A glycine, with no side chain to shield its backbone, sat in a loop of our target, a response regulator receiver from Desulfobulbaceae. Much of the site around it was hydrophobic, and the binder was a nanobody. Nobody measured binding here; every structure and outcome came from a computational prediction.

Here was the target: MTIVFVAKNFSRFSILVTRLRREQDVELVPVATGAAGLEQLKNKRLDLVIVDEQLDDMSGVDFVKQLVKVNPLANTAIVGSLPDAEFHEVTEGLGVLMQLPPQPGERDAEALLAVLSKIFGLLQVPPKQEAA

And here was the starting nanobody: QVQLVESGGGMVQPGGSLRLSCAASGFTVRTAWMSWVRRAPGKGPEWVSSIKGIAGGTLYADSVKGRFTISRDNAKNTLYLQMNSLKPEDTALYYCAKLYVPGGELKIDWGQGTQVTVSS

Backbone model:
Amino acid sequence: MTIVFVAKNFSRFSILVTRLRREQDVELVPVATGAAGLEQLKNKRLDLVIVDEQLDDMSGVDFVKQLVKVNPLANTAIVGSLPDAEFHEVTEGLGVLMQLPPQPGERDAEALLAVLSKIFGLLQVPPKQEAA
Amino acid sequence: QVQLVESGGGMVQPGGSLRLSCAASGFTVRTAWMSWVRRAPGKGPEWVSSIKGIAGGTLYADSVKGRFTISRDNAKNTLYLQMNSLKPEDTALYYCAKLYVPGGELKIDWGQGTQVTVSS
Repeated sequence: MTIVFVAKNFSRFSILVTRLRREQDVELVPVATGAAGLEQLKNKRLDLVIVDEQLDDMSGVDFVKQLVKVNPLANTAIVGSLPDAEFHEVTEGLGVLMQLPPQPGERDAEALLAVLSKIFGLLQVPPKQEAA
Repeated sequence: QVQLVESGGGMVQPGGSLRLSCAASGFTVRTAWMSWVRRAPGKGPEWVSSIKGIAGGTLYADSVKGRFTISRDNAKNTLYLQMNSLKPEDTALYYCAKLYVPGGELKIDWGQGTQVTVSS
């Protein structure tokens, strides 16, 4: 599983990174700017992209808006502190999995891994319904 | 309230084509993460194809790549699956699904499904 981390500084993410690295076959790829991330992620197989709220060259939301144009299948999470309703509004249609808090913990890593596991595995079995 | 209604299934000979439709209400297909999932007799669910968000990125299972095309008509709020070069192993109940992640958990809203049967 390849996880790309786009942030100027990674010190806030030590707990998140430590928890993600406990998983088997996880590769964490740090990237410092939005422009570098967009170039590196073009035509690459990606399992998850985590982007900080603000980069030196663009916001995390603006990064995802551009990323979907060059890698529309990438799964993304954005770091931030927006209320849930506002986060949904500004990311609507971008396919962002979730907002991570500014200092994400082990529970946030576990939530991301659980969602990814379901996305990469088979979907849940729909309820069986008899035809009338 | 989310509703998904599939149609367009039926019986077809190998090599034939069908177009499935999924009429959606209670949400906007254009901004949603939409998928087709199928369940063959005696088997578990198999993801077939997805179309994701406003950018409309598409993804296909290897077993259908090159033969199936997912699309949508945003004006009609409808998802489609064009199925070409059909094989007996494509026989299944085909479901339209909306995927979303409220509160960090993946949730799926399902339709009732439409039957596709490919046989001589």

I'll number each chain sequentially, without an antibody scheme. At the start, the binder's Ile54 made a backbone hydrogen bond with that glycine, Gly93. Its Trp33, Trp47, Val101 and Leu106 lay along the target's helical stretch from Val115 to Leu123.

The first trial combined T31D in CDR1, G53W in CDR2 and G104K in CDR3, and the variant was predicted to bind more avidly than the start. The pose shifted. Lys104 formed a salt bridge with the target's Asp108, and Trp53 lay against its Gly93 and Gly95, where the binder's glycines had offered little. Those gains plausibly outweighed placing Asp31 near the target's equally negative Glu92. All three replacements were carried forward.

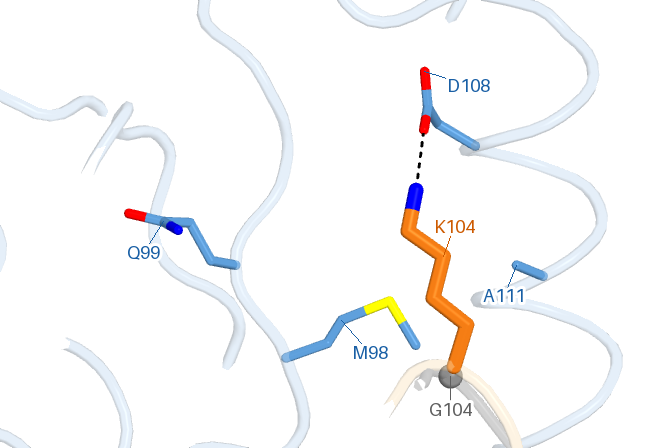
G104K is shown near Met98, Asp108 and Ala111, with the old side chain gray, the new one orange and target residues blue. These views use one predicted model apiece and draw its polar contacts as dashes; some don't hold up in repeat predictions, and the text doesn't count them.

Next came G57R and L59P in CDR2, with L106P in CDR3. The prediction, in summary: a large setback. Gly57 had only grazed the target, but Leu59 had rested on its Leu73, and Leu106 on its Lys118 and Ile119. Now no reliable pose emerged. Prolines could have cost both packing and backbone shape, though no replacement was isolated.

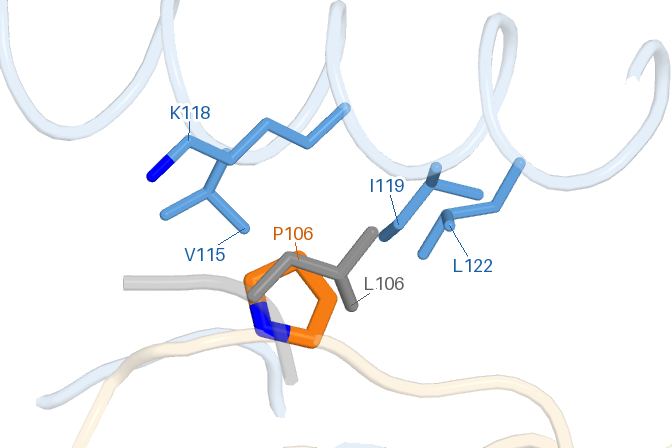
L106P is shown beside the target's Lys118 and Ile119.

With D31H in CDR1 and K52V and T58F in CDR2, modelled binding fell far below the best design so far. The variant could not be placed with confidence. Lys52 had hydrogen-bonded to the target's Asn75 and Leu73 backbone, which a valine side chain cannot do, but the other replacements may have shared the blame.

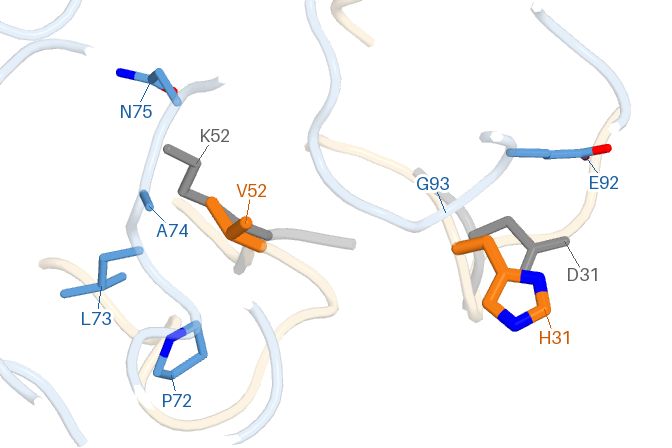
K52V and D31H are laid onto the earlier pose, near the target's Leu73, Asn75 and Glu92.

K104G, on its own, was expected to bind far less avidly than the best design so far. Glycine removed the salt bridge to the target's Asp108 and the contact with Ala111, and the pose became uncertain. I infer that this design depended on lysine's reach and charge, although the start had managed with glycine.

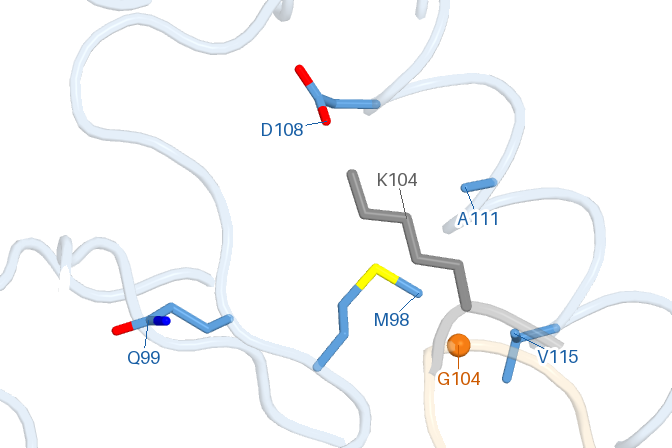
K104G is shown with the target's Asp108 and Ala111.

For W53Q, T58M and L59T, all in CDR2, the computed verdict was a setback. Gln53 kept the target's Gly93 but lost Gly95, Thr59 still met its Leu73, and Met58 found no lasting partner. The binder's Lys52 also lost its hydrogen bond to Leu73. Perhaps a broad ring covered the glycine-rich loop better than glutamine could.

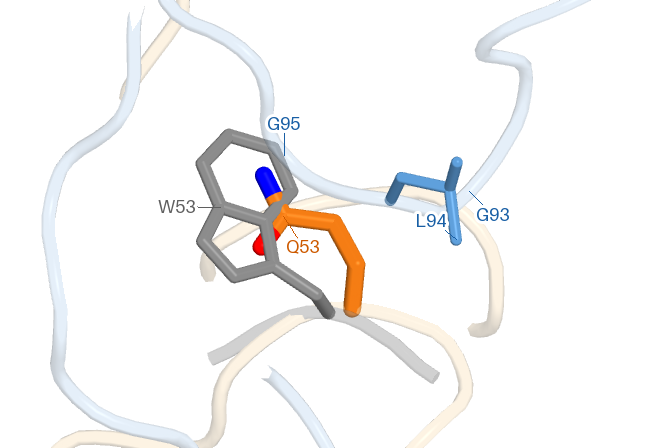
W53Q is shown against the target's Gly93, Leu94 and Gly95.

L99A, in CDR3, greatly underperformed the best design so far in predicted binding. Leu99 had leaned on the target's Leu122, and with alanine no dependable arrangement appeared. That suggested a need for hydrophobic bulk, either to reach the helix or to support the binder's own loop.

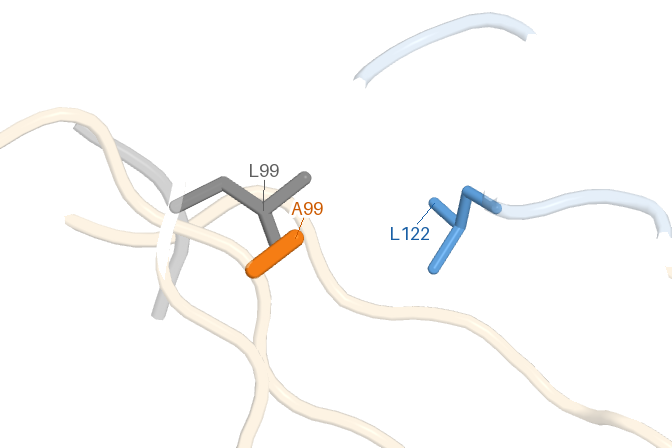
L99A is shown next to the target's Leu122.

The I54R variant, changed in CDR2, was predicted to bind more avidly than the best design so far. Arginine preserved isoleucine's packing and backbone hydrogen bond with the target's Gly93, and added a hydrogen bond to the backbone of Glu92. So the likely benefit was a long donor reaching exposed backbone; no salt bridge appeared. Arg54 was kept.

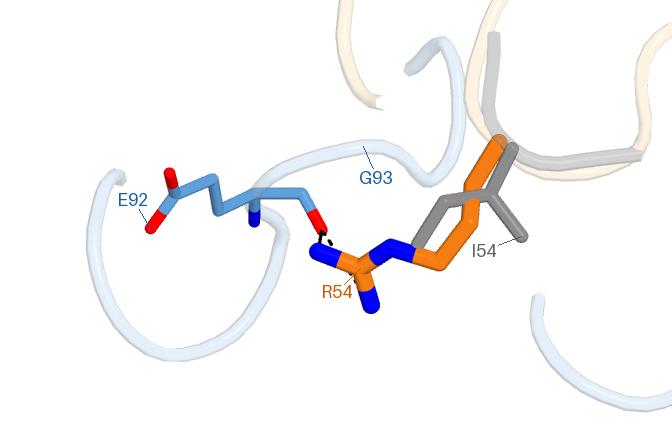
I54R is shown with the target's Glu92 and Gly93.

Then came V101T, K104M and I108S, all in CDR3. In summary: a large predicted setback, with no trustworthy pose. Threonine brought polarity where valine had met the target's Leu97 and Val115, and methionine had no charge to offer its Asp108. Either could have hurt, as could changing Ile108, though it had scarcely reached the target.

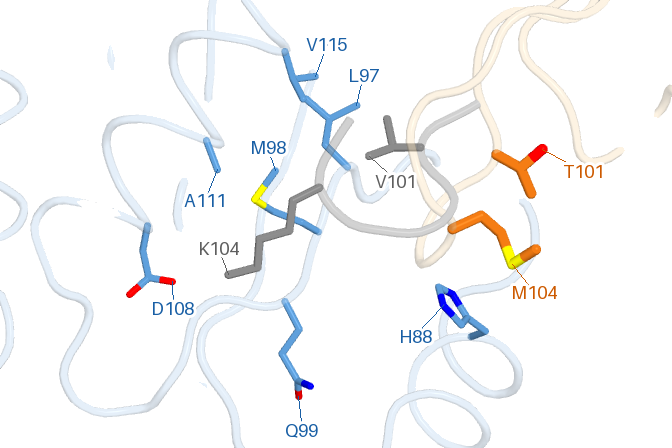
K104M and V101T are laid onto the earlier pose, near the target's Leu97, Asp108 and Val115.

With R54N, K104Y and I108L, computed binding again trailed the best design so far by a wide margin. No convincing complex was left to inspect. The side chains that had bonded to the target's Glu92 backbone and Asp108 were both gone, which offered a plausible explanation.

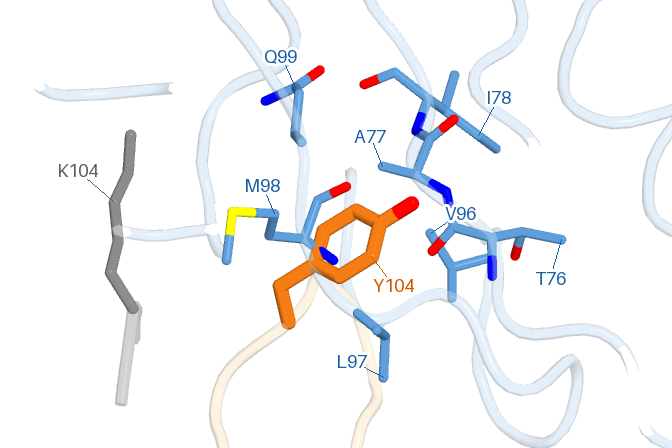
K104Y is laid onto the earlier pose, near the target's Val96, Leu97, Met98 and Gln99.

The variant with G57A, L99I and V101Y was expected to bind more avidly than the best design so far. Ala57 settled on the target's Pro72 and Leu73. Ile99 met Leu122, whereas Leu99 had by then only brushed Leu123. Tyr101 kept valine's partners and added the target's Val96 and Ile119. The pose shifted, bringing the binder's Trp33 onto Leu122 and costing Lys52 its hydrogen bonds. Fuller hydrophobic coverage apparently paid for that loss, and all three replacements stayed.

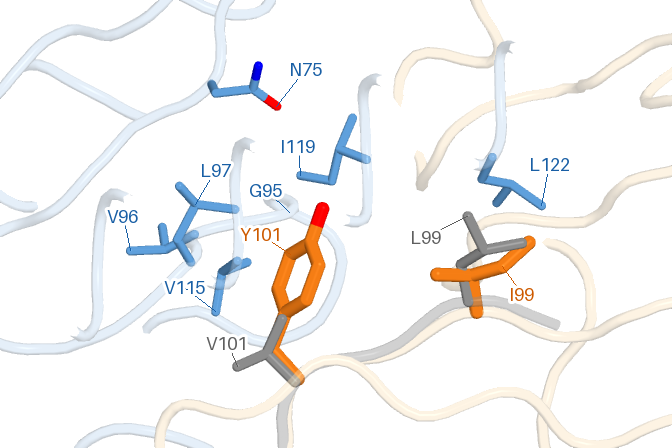
V101Y and L99I are shown among the target's Val96, Leu97, Val115, Ile119 and Leu122.

For D31N, K104Y and L106Q, the modelled result was a severe setback, and the pose was unresolved. Asparagine removed a like charge near the target's Glu92. Any relief was presumably outweighed by losing the bridge to its Asp108, by putting polar glutamine against its Ile119, or both.

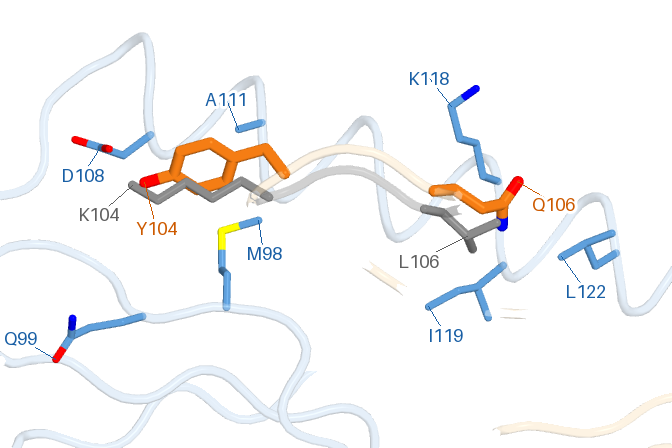
K104Y and L106Q are shown with the target's Asp108, Lys118 and Ile119.

S50A, L59V and L106I together badly underperformed the best design so far in predicted binding, leaving no credible placement. Ser50 had hardly met the target, while the leucines had covered its Leu73, Lys118 and Ile119. Valine and isoleucine branch closer to the backbone, so shape may have mattered as well as hydrophobicity.

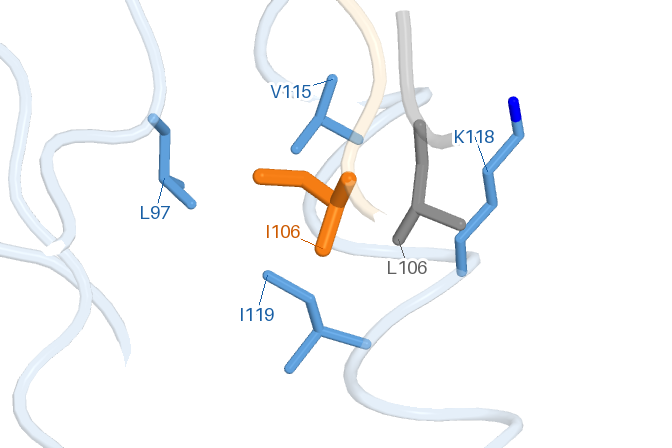
L106I is shown beside the target's Val115, Lys118 and Ile119.

A57V was predicted to bind about as well as the best design so far. Valine touched the target's Pro72 and Leu73 just as alanine had, and the binder's Trp33 picked up Leu123. The extra bulk seemed merely tolerated, so Ala57 stayed.

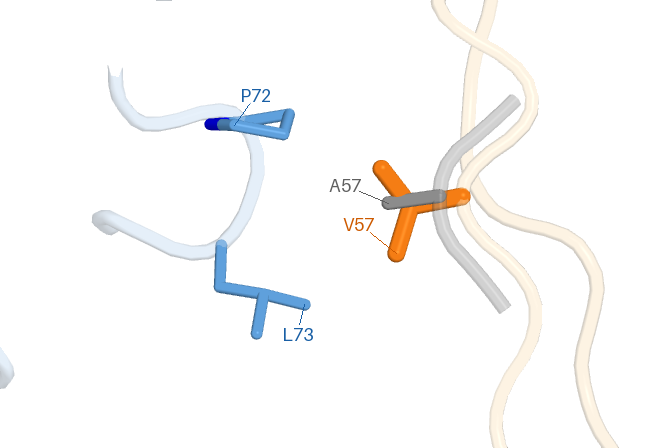
A57V is shown against the target's Pro72 and Leu73.

The computed summary for W33I, in CDR1: a major setback. Tryptophan had spanned the target's Ile119 and Leu122, and isoleucine yielded no reliable pose. A smaller hydrophobic side chain probably could not replace that wide ring.

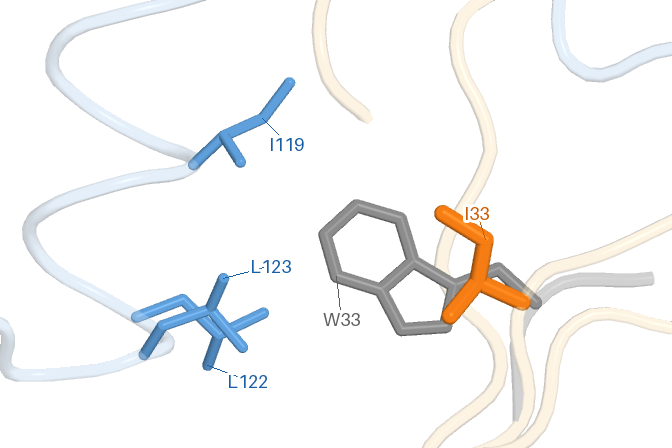
W33I is laid onto the earlier pose, beside the target's Ile119, Leu122 and Leu123.

W53G, A57G and Y101V restored starting residues, and modelled binding fell far short of the best design so far. In a shifted pose, the glycines only skimmed the target's loops, and Val101 no longer reached its Val96 or Ile119. The lost packing was the likely cause, though I can't apportion it.

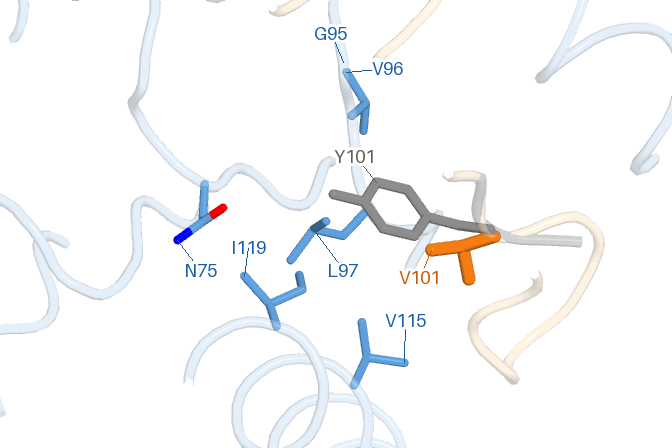
Y101V is shown with the target's Val96, Leu97, Val115 and Ile119.

Y101F was expected to bind far less avidly than the best design so far. Phenylalanine held on to the target's Leu97, Val115 and Ile119 but lost Val96. Tyrosine's hydroxyl therefore seemed important, yet it had shown no hydrogen bond to the target, and the contacts did not fully explain so large a drop.

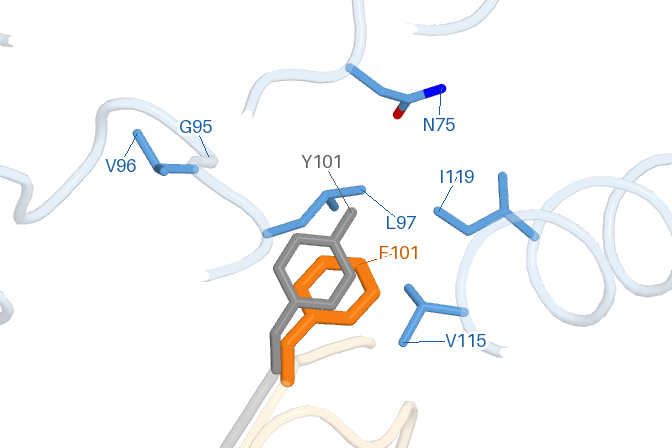
Y101F is shown near the target's Asn75, Val96, Leu97 and Ile119.

The best design overall thus carried T31D, G53W, I54R, G57A, L99I, V101Y and G104K. It was predicted to bind far better than the start, with moderate confidence in its interface.

Here was its sequence: QVQLVESGGGMVQPGGSLRLSCAASGFTVRDAWMSWVRRAPGKGPEWVSSIKWRAGATLYADSVKGRFTISRDNAKNTLYLQMNSLKPEDTALYYCAKIYYPGKELKIDWGQGTQVTVSS

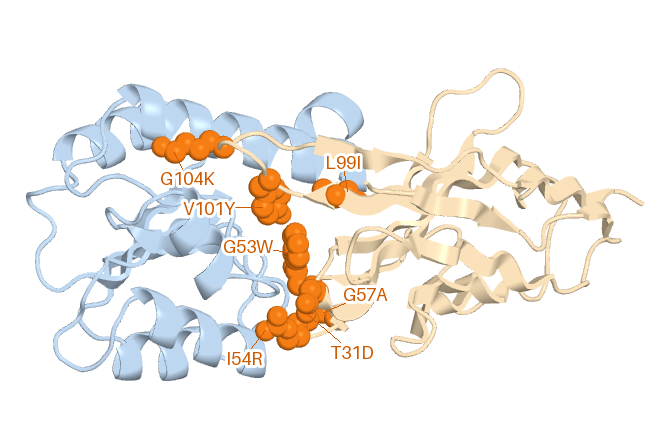
The whole final complex is shown with the target pale blue, the binder pale orange and side chains that differ from the start as orange spheres.

So what did this target want from a binder? Over its hydrophobic surface, the predictions favored tryptophan at binder position 33, tyrosine at 101 and a bulky aliphatic residue at 99, with lysine at 104 facing the target's Asp108. At the glycine loop, they favored arginine at 54 bonding to backbone. Each had support from a single replacement. Combined replacements pointed, less firmly, to tryptophan at 53 and leucines at 59 and 106, while 57 accepted alanine or valine. The things to avoid, on these predictions, were shrinking the hydrophobic anchors, dropping the hydroxyl of Tyr101, giving up Lys104 and, more tentatively, putting proline or polar residues in place of those leucines.